The target is a GCN5 family acetyltransferase from Vibrionaceae, possibly a single domain of it: MKSVMRLETPRLILRQLNENDATFVNALYNTEGFLTFVGDKNIRSDIDAAVYLRSTLLPMYKQPYMGLLAVEEKVTGKPVGICGLIKRDTLDDIDLGYGFFPEYQGNGFGKEAAEAMLDIARKTLAVSQVVAITHPTNSKSLKLLDNLGFQFQGQKADDPELVLLQLTF

The starting design is a 72-residue minibinder: MREYSEDGQEFAELLRELFRENPKYLEEQAERFGQKLRRSREAALRAVRKYYPGFSEEQANVFLDVLEELAQ

The site centres on a helical stretch of the target, where nonpolar I47, A50 and V51 lie among D48, R54 and S55. Target N42, in a loop, and K62 flank this patch. All structures and binding effects here, however plausible, are computed rather than measured. Each candidate is made from and compared with the reference, the best design so far.

## Candidate 1

Problem. L14F replaces a helix 1 leucine that rests on target R54. L67I alters a helix 4 residue with no steady target contact. How does this candidate fare against the starting design?

Solution. It is predicted to fare far better and becomes the reference. F14 reaches target A50 and V51 as well as R54, while binder L18 loses its contact with A50. The broad ring probably covers the nonpolar patch more fully. I67 makes no steady contact, though an indirect contribution cannot be excluded.

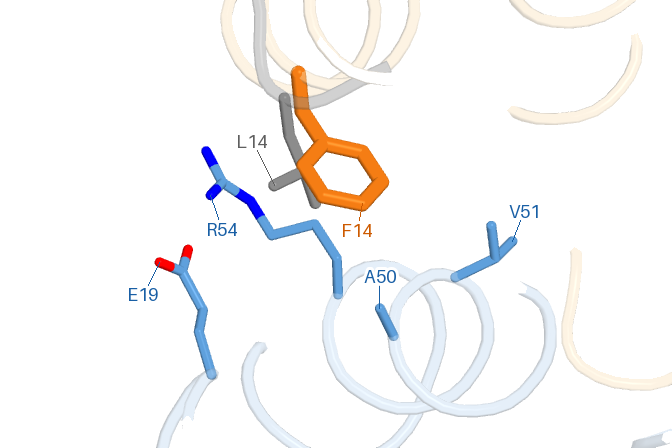
L14F beside target E19, A50, V51 and R54, with the old side chain gray, the new one orange and target residues blue. Throughout, dashed lines are the polar contacts of just the one model drawn; the text counts only contacts that most of the models share.

## Candidate 2

Problem. Y51H changes a helix 3 tyrosine that leans on target N42 and forms a backbone hydrogen bond with it. Y52H changes a loop tyrosine that grazes target D48. What is the net effect on binding?

Solution. A net gain is predicted, and both replacements enter the reference. H51 keeps the backbone bond and trades packing for a second hydrogen bond to N42. H52 brushes target V51, which binder Y25 now also contacts. Smaller rings may let the surfaces settle together, but neither replacement is tested alone.

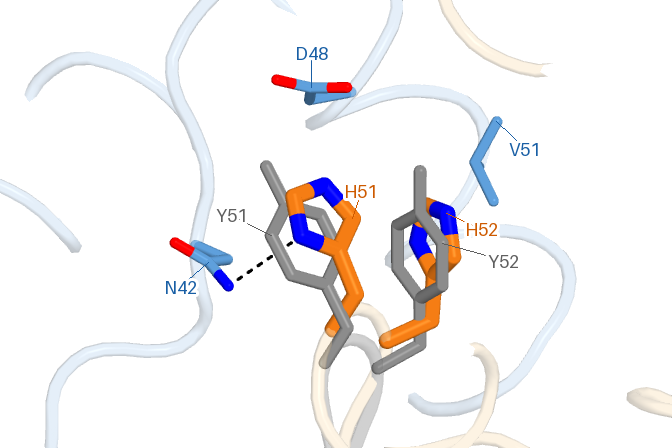
Y51H and Y52H with target N42, D48 and V51.

## Candidate 3

Problem. L18F changes a helix 1 leucine lying against target I47. G54N changes a loop glycine with a backbone hydrogen bond to target T56. Is this candidate worth synthesizing for tighter binding?

Solution. No, predicted binding is far worse, and the reference stands. No reliable bound arrangement emerges. Both replacements add bulk, so crowding is one possible cause.

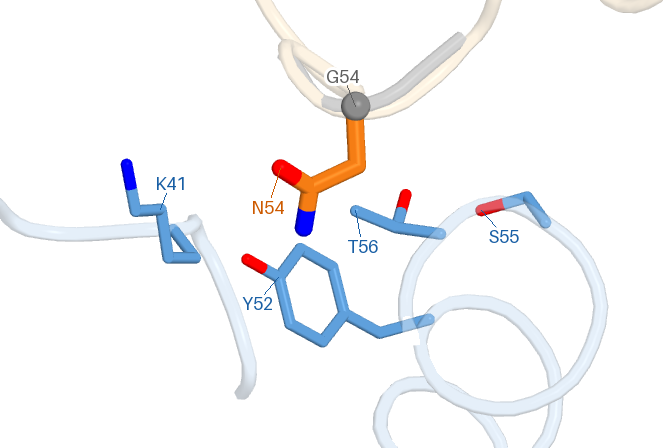
G54N laid onto the reference pose, with target K41, Y52, S55 and T56.

## Candidate 4

Problem. In the binder's loop, H52Y replaces the histidine brushing target V51, and G54S replaces the glycine bonded to target T56. Should we expect poorer, similar or better binding?

Solution. Poorer binding is expected, so neither is kept. Binder Y52 grazes target D48, and S54 rests against target Y52 and T56 without the backbone bond. Binder Y25 loses its hydrogen bond to D48 and its contact with V51, suggesting that a bulkier loop disturbs the neighbouring interface.

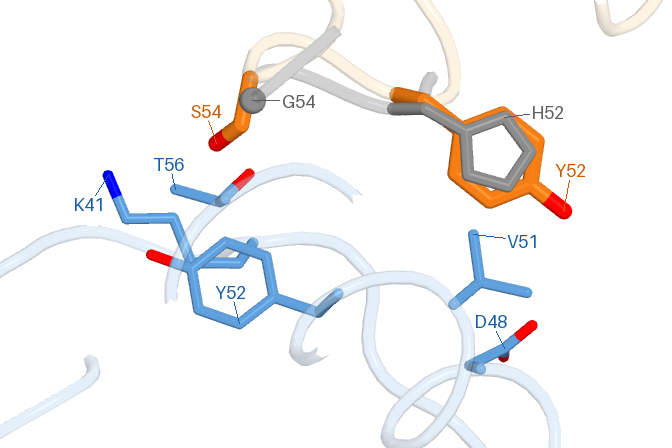
G54S and H52Y with target K41, D48, V51, Y52 and T56.

## Candidate 5

Problem. F14L replaces the ring covering target A50, V51 and R54. H51Y replaces the histidine doubly bonded to target N42. What does this pair do to binding?

Solution. It impairs modelled binding and is set aside. L14 touches only R54, and Y51 keeps only the backbone bond. Binder L18 gains contacts with V51 and R54, apparently too little to offset the lost ring contacts, the lost hydrogen bond, or both.

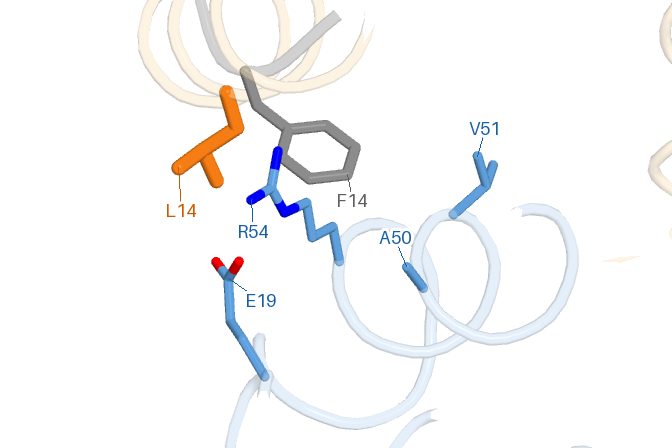
F14L with target E19, A50, V51 and R54.

## Candidate 6

Problem. L18F changes the leucine on target I47. Y25I changes a helix 2 tyrosine that lies across target I47 and V51 and hydrogen bonds to D48. Is this an improvement or a regression?

Solution. It is a large predicted regression, and the reference stays. With no dependable pose, contacts cannot explain it. Isoleucine lacks tyrosine's ring and hydroxyl, but L18F, shared with candidate 3, is also suspect.

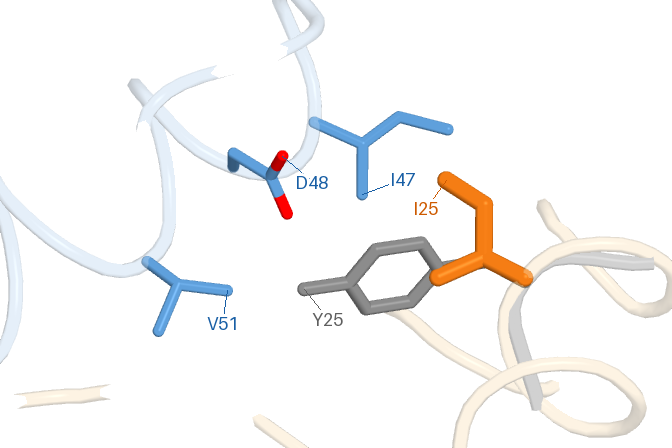
Y25I laid onto the reference pose, with target I47, D48 and V51.

## Candidate 7

Problem. G8A alters a helix 1 glycine with no lasting target contact, and H51Y replaces the histidine bonded to target N42. How does the candidate compare with the reference?

Solution. It fares about equally in prediction and is not adopted. A8 has no steady partner, while Y51 keeps the backbone bond and leans on N42. Histidine's extra hydrogen bond thus looks dispensable, which points to F14L as the likelier cause of the loss in candidate 5.

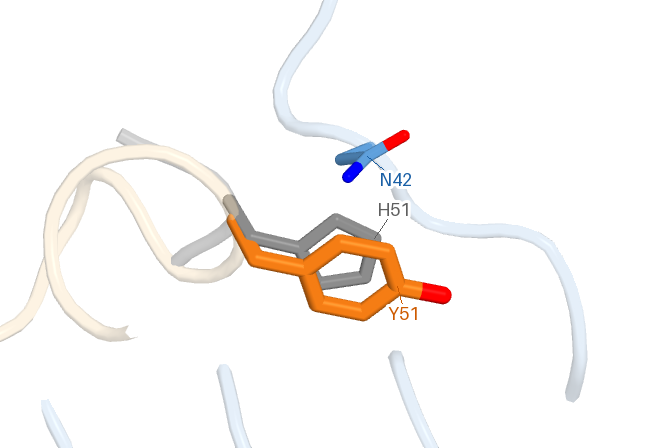
H51Y with target N42.

## Candidate 8

Problem. F14L replaces the ring on target A50, V51 and R54. Y25F removes the hydroxyl from the tyrosine contacting target I47, D48 and V51. What is the net effect?

Solution. A large net loss is computed, and both are dropped. L14 contacts only R54, adding a backbone hydrogen bond, and binder L18 also reaches R54. F25 still covers I47 and V51 but cannot hydrogen bond to D48. Binder G54 loses its bond to target T56, and binder Q59 its packing against target S55. The loss exceeds that of candidate 5, which also carries F14L, suggesting that the hydroxyl helps anchor the binder.

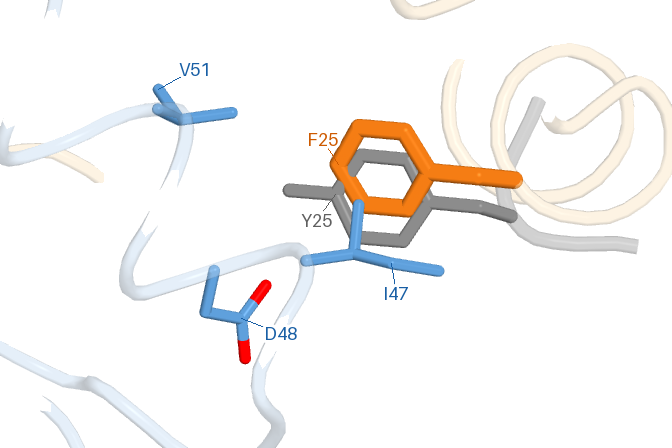
Y25F with target I47, D48 and V51.

## Candidate 9

Problem. F14I changes the phenylalanine over target A50, V51 and R54, and G54S changes the glycine bonded to target T56. Is it worth making in pursuit of tighter binding?

Solution. No, it is expected to bind far worse, so the reference holds. Its placement is uncertain. Isoleucine branches near the backbone and may fall short of the ring's reach, while serine may again disturb the loop.

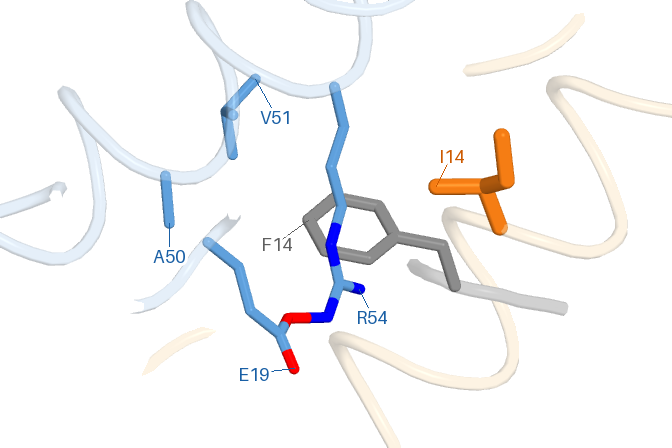
F14I with target E19, A50, V51 and R54.

## Candidate 10

Problem. F55V changes a loop phenylalanine resting on target V51 and S55. Q59R changes a helix 4 glutamine that touches target S55 and hydrogen bonds to its backbone. Might binding be expected to weaken, hold or strengthen?

Solution. Much poorer binding is expected, and neither is retained. V55 touches only S55, while R59 meets target S55 and P59 without the hydrogen bond. Reduced nonpolar cover of V51 and the missing bond could each contribute.

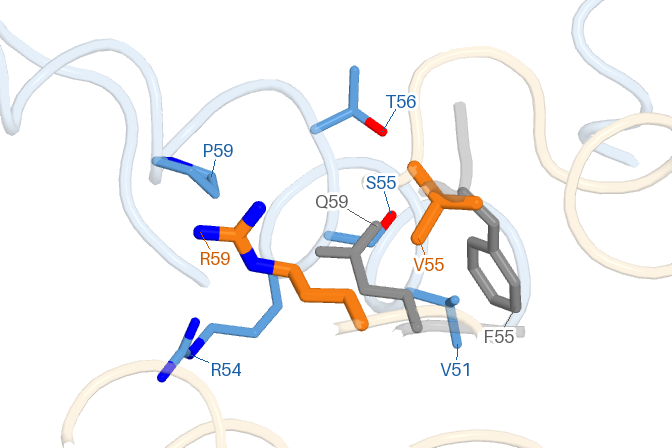
Q59R and F55V with target V51, R54, S55, T56 and P59.

## Candidate 11

Problem. D7Q changes a helix 1 aspartate that forms a salt bridge with target K62. H51Y changes the histidine bonded to target N42. What do they do to binding?

Solution. They leave predicted binding about unchanged, and the reference remains. Q7 rests against K62 without the charge pairing, and Y51 contacts N42 with the backbone bond intact. The salt bridge seems to add little, perhaps because water competes for these charges.

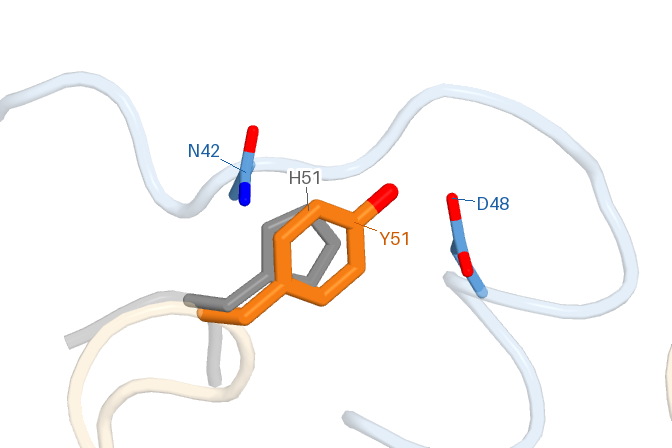
H51Y with target N42 and D48.

## Candidate 12

Problem. F14Y adds a hydroxyl to the ring on target A50, V51 and R54. Y25L replaces the tyrosine engaging target I47, D48 and V51. Is this a step forward or back?

Solution. It is a large step back in prediction and is discarded. No trustworthy pose shows why. Leucine's side chain cannot hydrogen bond to D48, and the added hydroxyl may suit the nonpolar patch poorly.

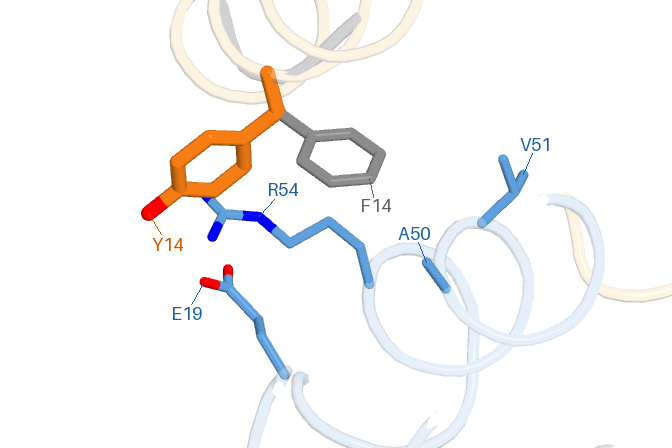
F14Y laid onto the reference pose, with target E19, A50, V51 and R54.

## Candidate 13

Problem. Y25R changes the tyrosine at target I47, D48 and V51. P53D changes a loop proline lying against target K41. How does this candidate fare?

Solution. It is predicted to fare far worse and is not kept. No clear docking arrangement emerges, although both new charges are opposite to those of nearby target residues. Charge pairing may be no substitute for tyrosine's flat ring or proline's rigidity.

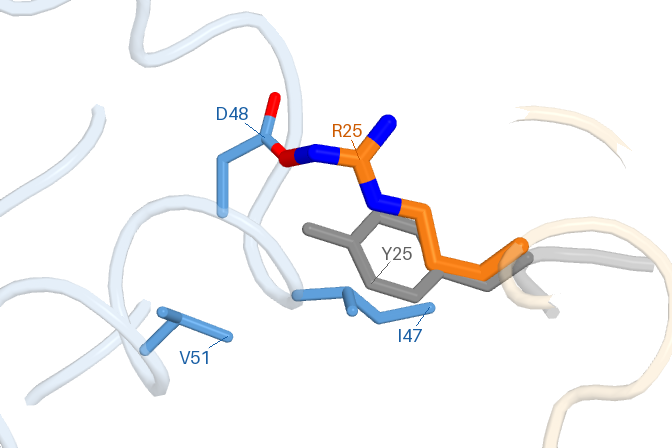
Y25R with target I47, D48 and V51.

## Candidate 14

Problem. F14V replaces the ring on target A50, V51 and R54. F55Y adds a hydroxyl to the ring on target V51 and S55. What is the net change in binding?

Solution. A large loss is predicted, leaving the reference in place. The binder cannot be positioned reliably. Valine is plausibly too short to span the patch, though the added polarity near V51 could also matter.

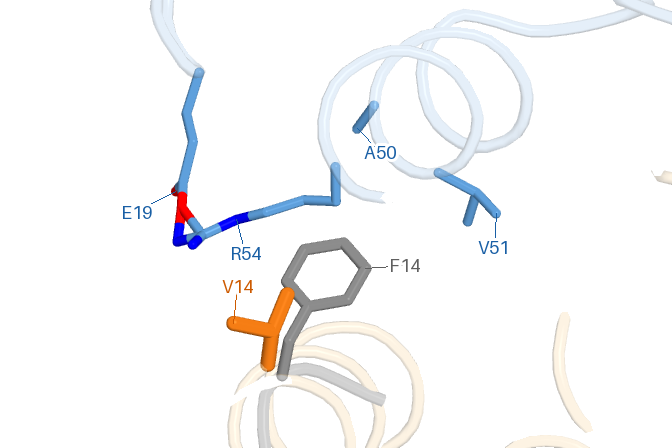
F14V with target E19, A50, V51 and R54.

## Candidate 15

Problem. Y25K changes the tyrosine contacting target I47, D48 and V51, and P53A changes the proline on target K41. Would a search for tighter binding justify making it?

Solution. No, computed binding is far worse, and neither is adopted. The bound geometry is unresolved. Lysine could in principle pair with D48, but it offers no ring to I47 and V51, and alanine may loosen the loop.

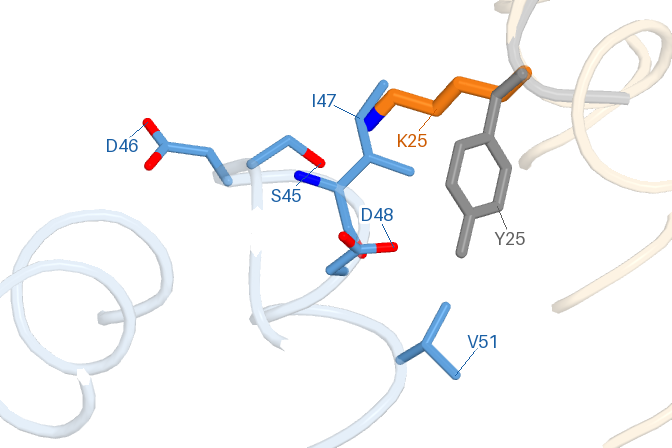
Y25K laid onto the reference pose, with target S45, D46, I47, D48 and V51.

## What the predictions favor

The best design is candidate 2, which carries L14F, Y51H, Y52H and L67I and is predicted to bind far better than the start: MREYSEDGQEFAEFLRELFRENPKYLEEQAERFGQKLRRSREAALRAVRKHHPGFSEEQANVFLDVIEELAQ

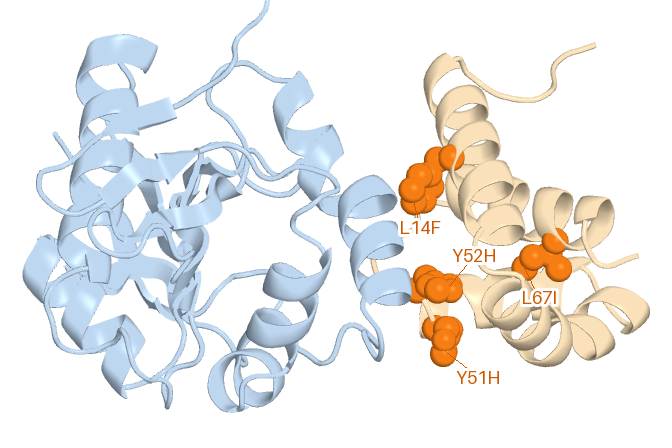
The final complex, with the target pale blue, the binder pale orange and side chains that differ from the start as orange spheres.

The predictions favor three aromatic binder residues around target V51. F14 also covers target A50 and R54, Y25 covers target I47 and hydrogen bonds to D48, and F55 extends to target S55. Around them, binder F11 rests on target R54 and S55, binder L18 and N22 meet I47, and binder Q59 bonds to the backbone of S55. In the binder's loop, they favor H52, P53 against target K41, and a glycine at 54 that bonds to target T56.

Binder positions 7, 8 and 51 appear tolerant of the replacements tried. Because all replacements come in pairs, individual roles remain inferences. With that caution, the predictions argue against aliphatic residues at binder position 14, removing the ring or hydroxyl at 25, adding bulk at 18 or 54, and giving up F55 and Q59 together.